Q: The target is a DUF2087 domain-containing protein from Eubacteriales, possibly one domain of it: MEGSPRMINIIKFVNARRQVIFIPSKNRVKLPVLQYLAAKTEPERDYTEREVTALLSGWLSGPDPDVARRLLIDEGLLARTIDGARYWRRPFDENWSIH

The starting design is a 63-residue minibinder: SELRRISELHSMALILRMIYEDILRRNPNLSGEIRRRIRRRIRRLEKIMDSLIDLYFEVEARQ

Predicted structure:
Amino acid sequence: MEGSPRMINIIKFVNARRQVIFIPSKNRVKLPVLQYLAAKTEPERDYTEREVTALLSGWLSGPDPDVARRLLIDEGLLARTIDGARYWRRPFDENWSIH
Amino acid sequence: SELRRISELHSMALILRMIYEDILRRNPNLSGEIRRRIRRRIRRLEKIMDSLIDLYFEVEARQ
């Protein structure tokens, strides 16, 4: 459960318009940045690939929204059907660590 | 530091907001009243997160 790790400063990867300007390569910092992006999706809504990519594009300034979408899938923050017809926010895991 | 504390508060607010959103998603049979209360908390957390980002850049500019 808790043994909370130290919180990571992610706002330095965000601009004053609240867009992500850089997705770090280090997992410790990358995951919290991706979690921030995932939180821009509505938890009770399905998206087409075009819709979720467009949403991500609005919250990115610099990074490629197609790359960000794939990273969100790879990290398990979004889920999709095998054919890519639908995307949705994956349920929060109660063991999700705070860092 | 002041900037670190602001960022930590933002991270905590993000996690808590995601927890509330997950409650809504996993419990489709919640009463309308309970759902409305949870949605209000989510909206408040969104405003807090936005305010913390604004504060971060304001403090950074003063550094």
């Amino acid at each position: 459960m808790e043994g909370s790790p130290r919180m990571i400063n992610i706002i330095k990867f965000v601009n004053a318009r609240r867009q992500v300007i850089f997705i770090p390569s280090k997992n410790r910092v990358k995951l919290p940045v991706l979690q921030y992006l995932a939180a821009k999706t509505e938890p009770e809504r399905d998206y087409t690939e075009r819709e979720v990519t467009a949403l991500l594009s609005g919250w990115l300034s610099g990074p490629d929204p197609d790359v960000a979408r794939r990273l969100l899938i790879d990290e398990g923050l979004l889920a999709r059907t095998i054919d890519g017809a639908r995307y949705w926010r994956r349920p929060f895991d109660e063991n999700w660590s705070i860092h | 530091s002041e900037l670190r504390r602001i960022s930590e508060l933002h991270s905590m607010a993000l996690i808590l907001r995601m927890i509330y959103e997950d409650i809504l998603r996993r419990n489709p049979n919640l009463s309308g009243e309970i759902r409305r209360r949870i949605r209000r908390r989510i909206r408040r957390l969104e405003k807090i997160m936005d305010s913390l980002i604004d504060l971060y850049f304001e403090v950074e500019a003063r550094q």

Where do they meet?

A: Binder helix 1 runs from the target's Met7 to Ile11 loop, past its helical Tyr36 and Ala39, to its Arg89 and Phe92. Helix 2 meets target Ile11, Tyr36 and the loop from Val14 to Arg18. All structures and outcomes here are predictions, not measurements.

Q: Each round edits the best design so far, the parent. First, is Asp50Asn good or bad news for binding?

A: Good news: predicted binding rises, and the swap is kept. This helix 2 residue still touches target Arg18 but gives up a salt bridge and a backbone hydrogen bond to it, while binder Arg26 gains target Pro91. These contacts don't clearly explain the gain.

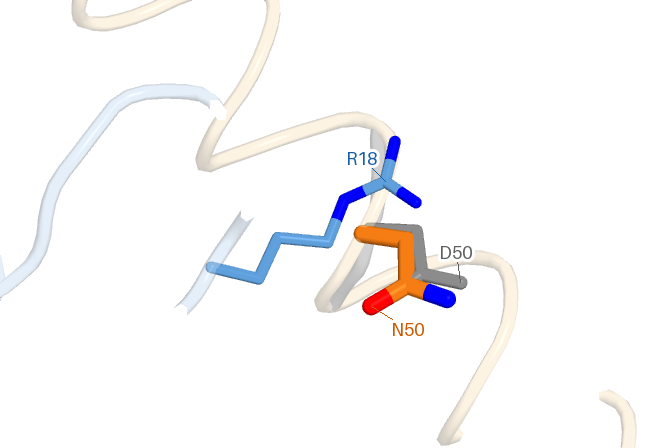
Asp50Asn beside target Arg18, with the old side chain gray, the new one orange and the target blue. These views use one predicted model apiece and draw its polar contacts as dashes; the text goes by what most predictions agree on, which may be fewer bonds.

Q: Would Arg43Glu bind any differently from the parent?

A: Yes, more strongly in the prediction, so it carries forward. Neither side chain at this helix 2 position makes a lasting target contact. Reversing a charge in an arginine-rich stretch may ease repulsion within the binder.

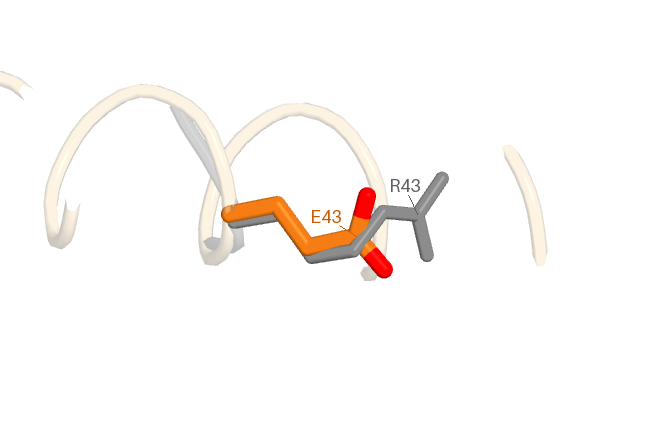
Arg43Glu, with no target residue near enough to draw.

Q: Is Glu21Phe likely to gain or lose affinity?

A: It is predicted to lose a great deal. On helix 1, glutamate touches target Pro43 and pairs with target Arg89. Phenylalanine cannot form that salt bridge, and meets target Phe92 instead as the binder shifts.

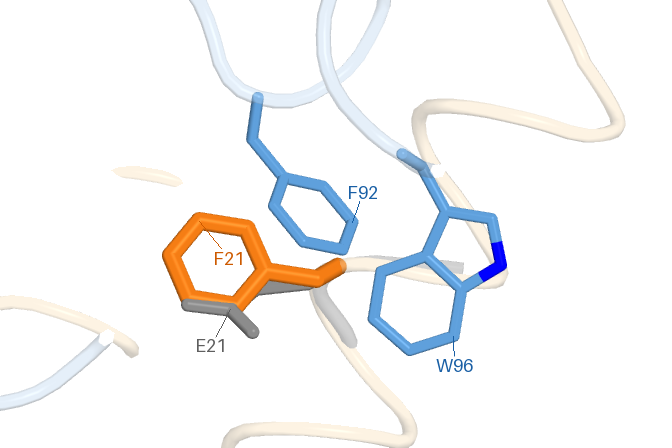
Glu21Phe with target Phe92 and Trp96, the old binder overlaid on the new pose.

Q: Would you expect Ile15Ala to loosen or tighten the hold?

A: The modelled hold loosens. Isoleucine on helix 1 rests against target Phe92, whereas alanine only grazes target Met7, and the binder moves. The lost hydrophobic bulk probably helps seat the helix.

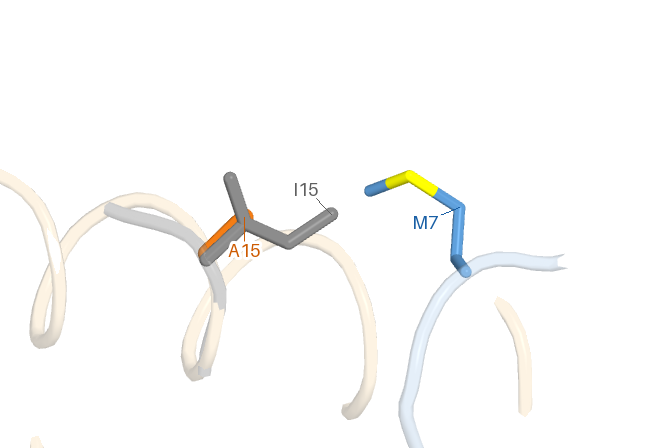
Ile15Ala with target Met7, the old binder overlaid on the new pose.

Q: What is the predicted effect of Arg4Asn?

A: None. Neither residue, near the start of helix 1, engages the target consistently. The parent stays.

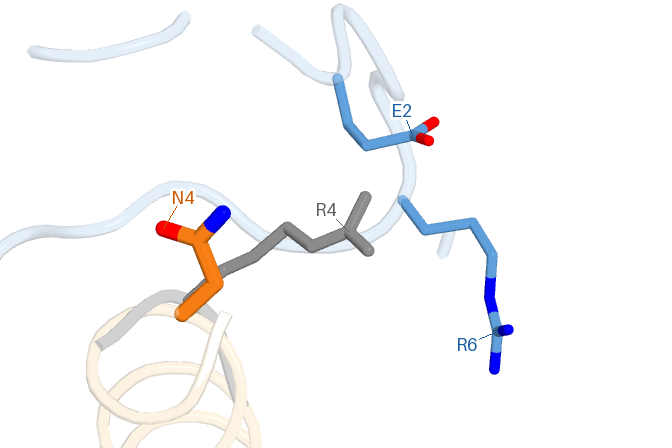
Arg4Asn with target Glu2 and Arg6.

Q: Is Ile53Trp positive, negative or null for affinity?

A: Strongly negative, as computed. Isoleucine on helix 2 nestles among target Ile11, Arg18 and Tyr36. With tryptophan the binder cannot be placed reliably, which suggests the double ring is too large.

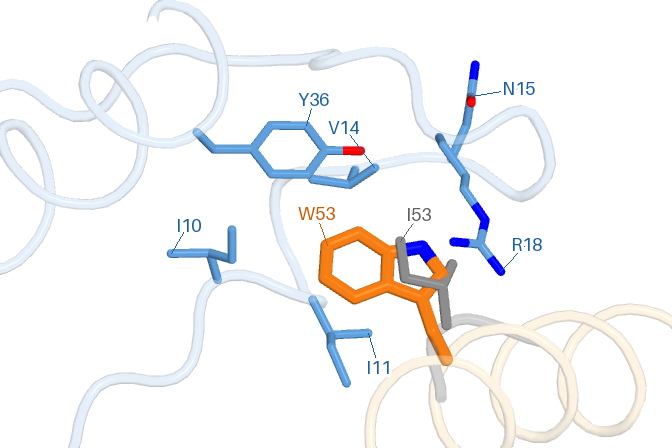
Ile53Trp among target residues including Ile11, Arg18 and Tyr36.

Q: What's the news for binding with Leu52Tyr?

A: Bad: predicted binding suffers greatly. Leucine on helix 2 just brushes target Ile11. Tyrosine finds no stable partner, and binder Tyr56 loses its hydrogen bond to target Asn9. Such modest changes don't fully explain the drop.

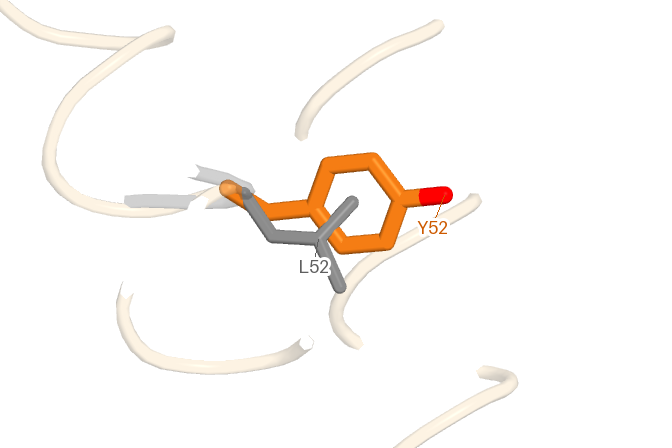
Leu52Tyr, with no target residue in drawing range.

Q: Would Arg17Leu change how the binder holds the target?

A: Yes, it is expected to bind far more weakly. Arginine on helix 1 hydrogen-bonds to the backbone of target Ala39, which leucine merely skims. Losing that bond probably matters, though the link from binder Tyr56 to target Asn9 also goes.

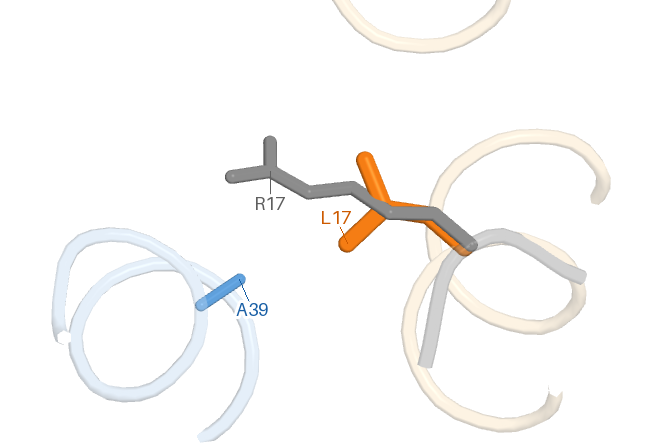
Arg17Leu with target Ala39.

Q: Should Arg35Gln with Arg39Ala gain or lose affinity?

A: Lose heavily, by prediction. Both helix 2 arginines form salt bridges with target Glu44, and neither neutral replacement keeps hold of the target. Binder Glu21 also leaves target Pro43, and binder Tyr56 loses its bond to target Asn9. Charge pairing looks valuable, but the blame can't be divided.

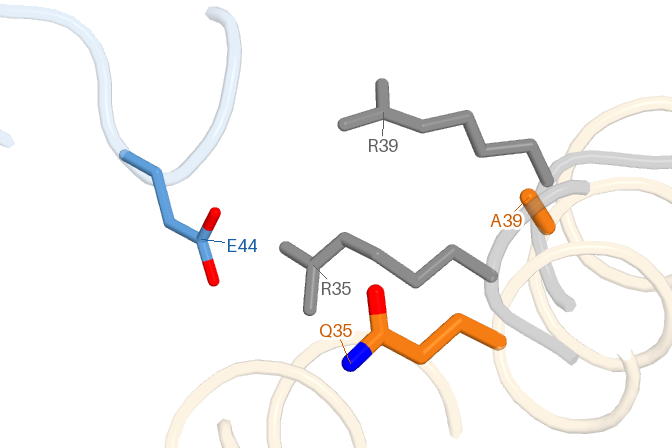
Arg35Gln and Arg39Ala with target Glu44.

Q: Does Asp22Arg tighten or loosen the grip?

A: The computed grip loosens sharply. Aspartate on helix 1 lies against target Pro91 and Phe92, hydrogen-bonding to the latter's backbone. Arginine keeps none of this, and the binder repositions. A short hydrogen-bond acceptor seems to fit better than a long, positive donor.

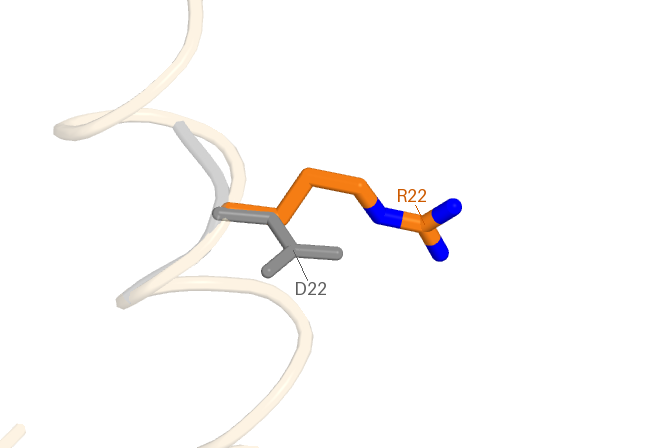
Asp22Arg, the old binder overlaid on the new pose, with no target residue close enough to show.

Q: How would you sum up Ile15Met with Phe57Val?

A: Decline, and a steep one, in predicted binding. In the parent, Ile15 touches target Phe92, and Phe57 on helix 2 covers target Ile11, Asn15 and Ala16. The variant has no dependable placement. Methionine's flexibility, valine's smaller surface or both could be responsible.

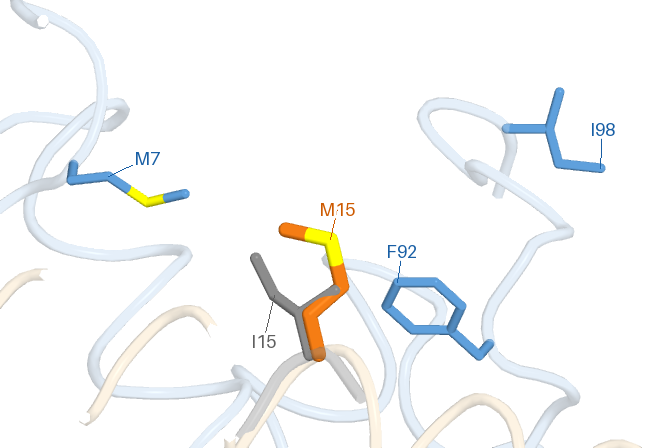
Ile15Met with target Met7, Phe92 and Ile98.

Q: How does Phe57Ser alone rate for affinity?

A: Very negative, the prediction says. The ring's fit against target Ile11, Asn15 and Ala16 gives way to an uncertain binding arrangement. Small, polar serine presumably cannot cover that loop.

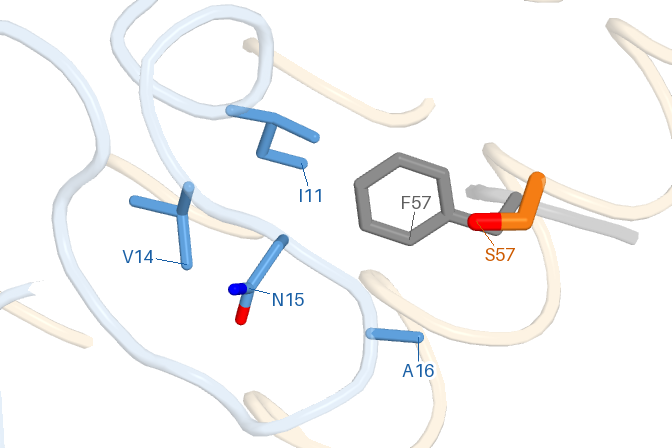
Phe57Ser with target Ile11, Val14, Asn15 and Ala16.

Q: Plainly, is Leu14Phe good or bad for binding?

A: Bad: modelled binding falls a long way. Leucine in mid-helix 1 sits against target Tyr36, and with phenylalanine no convincing complex emerges. Both are hydrophobic, so size or shape is the likely problem.

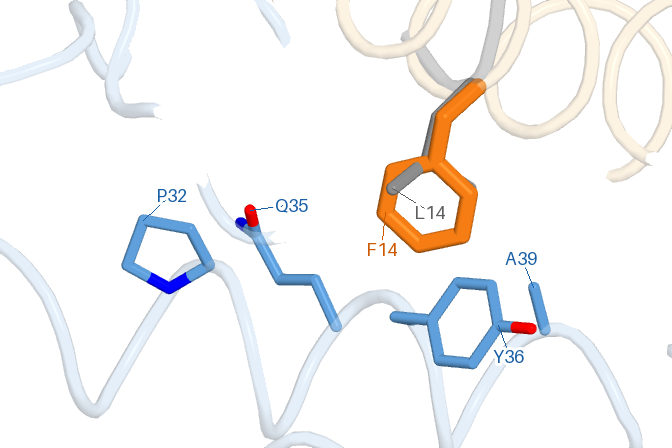
Leu14Phe overlaid on the parent's pose, with target Pro32, Gln35, Tyr36 and Ala39.

Q: Would Arg17Lys bind differently from the parent?

A: Yes, more strongly as modelled, and it becomes the parent. Unlike leucine, lysine keeps the bond to target Ala39's backbone. It also avoids arginine's closeness to target Lys40, which may reduce repulsion. Elsewhere, binder Asn50 gains a backbone hydrogen bond with target Arg18, while binder Ile53 loses touch with target Arg18 and Tyr36.

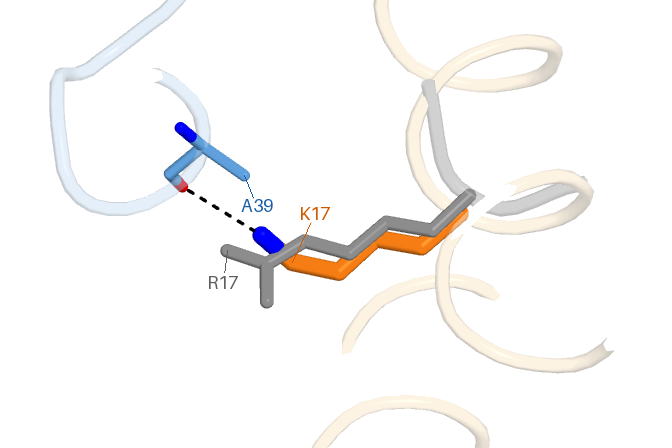
Arg17Lys with target Ala39.

Q: Is affinity likely to rise or fall with Ser11Ala and Asp22Pro?

A: It is expected to fall drastically. These helix 1 residues hydrogen-bond to the target backbone at Ile8 and Phe92 respectively, and the variant cannot be positioned with confidence. Both polar side chains are gone and proline may distort the helix, but their effects aren't separable.

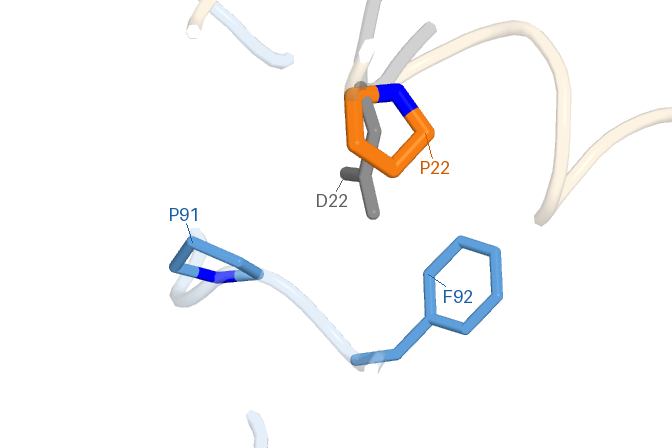
Asp22Pro with target Pro91 and Phe92.

Q: Would Ser7Gly with Glu21Asp loosen or tighten the hold?

A: The predicted hold tightens, and both swaps are kept. Glycine on helix 1 gives up serine's hydrogen bond to target Asn9 and only brushes that loop. The shorter aspartate retains target Pro43 and the salt bridge to target Arg89, now also nestling against that arginine. Binder Leu24 gains target Glu44, and binder Lys17 settles against target Ala39, though near the like charge of Arg89. A closer fit may help, but neither swap can be credited alone.

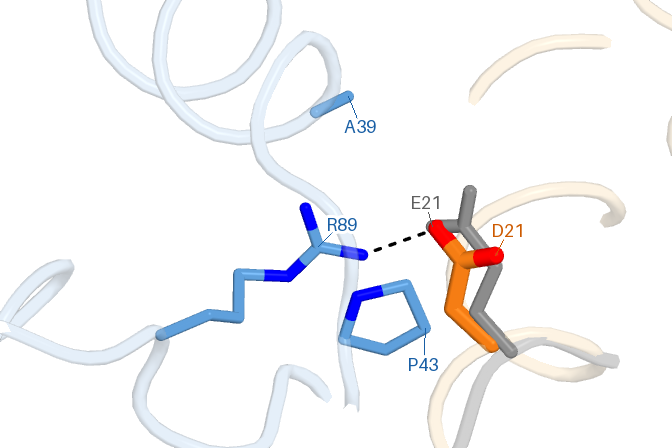
Glu21Asp with target Ala39, Pro43 and Arg89.

Q: Briefly, what comes of Asp22Arg with Met49Trp?

A: A large decline in computed binding. The parent's Asp22 bonds to the backbone of target Phe92 and Asp93, and its Met49, on helix 2, touches target Tyr36. The variant yields no trustworthy complex. Asp22Arg is damaging by itself in an earlier parent, so tryptophan's share is unknown.

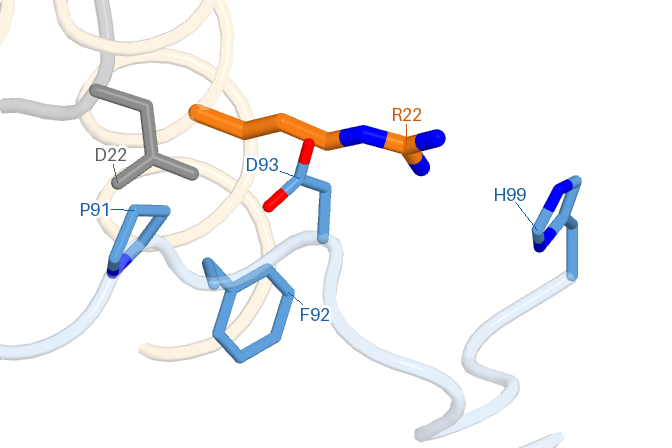
Asp22Arg with target Pro91, Phe92, Asp93 and His99.

Q: Positive, negative or null for Phe57Tyr?

A: Null for predicted affinity, so the parent stands. The ring stays against target Asn15 and Ala16, trades target Ile11 for Val14 and hydrogen-bonds to that valine's backbone. Binder Tyr56 loses its bond to target Asn9, perhaps cancelling any benefit.

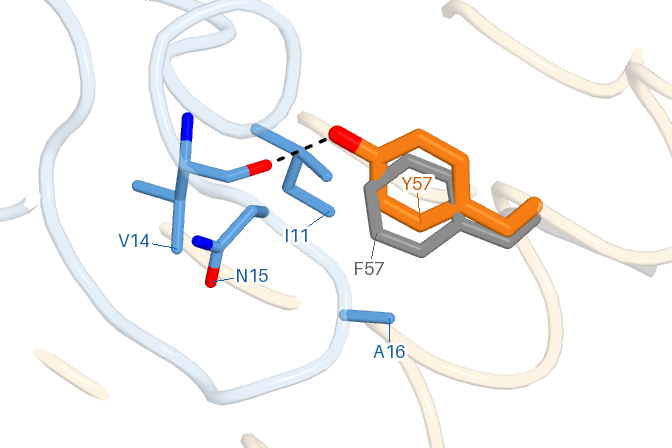
Phe57Tyr with target Ile11, Val14, Asn15 and Ala16.

Q: Is Asn50Asp with Phe57Tyr good or bad news?

A: Neutral news for predicted binding, and neither is kept. Aspartate restores the salt bridge to target Arg18, and tyrosine bonds to the backbone of target Ile11 and Val14. Binder Arg26 gains target Pro91, while binder Tyr56 again loses its bond to target Asn9. The contacts don't explain why undoing the first round's swap costs nothing here.

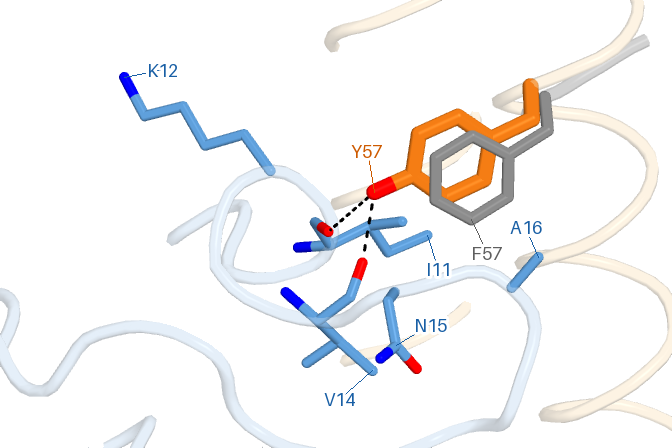
Phe57Tyr with target Ile11, Lys12, Val14, Asn15 and Ala16.

Q: Which design comes out best overall?

A: The one carrying Ser7Gly, Arg17Lys, Glu21Asp, Arg43Glu and Asp50Asn. It is predicted to bind far better than the start, with a confidently modelled interface: SELRRIGELHSMALILKMIYDDILRRNPNLSGEIRRRIRRRIERLEKIMNSLIDLYFEVEARQ

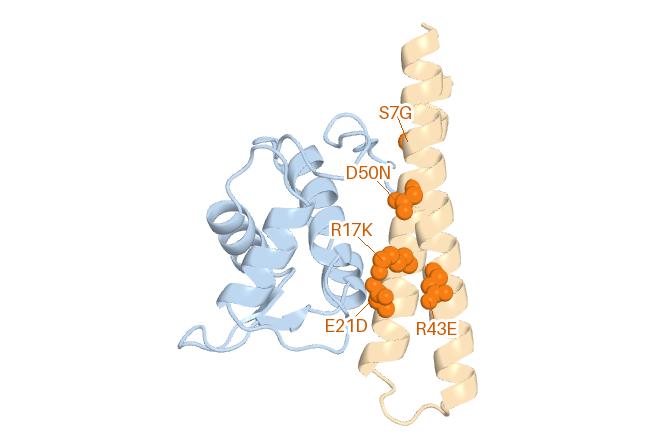
The final complex, target pale blue and binder pale orange, with side chains changed from the start as orange spheres.

Q: What does this target want from a binder?

A: The predictions favor well-fitted hydrophobic side chains: binder Leu14 against target Tyr36, Ile15 against target Met7 and Phe92, Ile53 against target Ile11, and phenylalanine or tyrosine at 57 over target Asn15 and Ala16.

Around these, they favor lysine at binder position 17 and aspartate at 22 for bonding to the target's backbone, an acid at 21 for target Arg89, and arginines at 35 and 39, assessed only together, for target Glu44. Away from the interface, they prefer glutamate to arginine at binder position 43.

They disfavor bulky aromatics at binder positions 14, 52 and 53, small side chains at 15 and 57, hydrophobic replacements at 17 and 21, and charge reversal at 22.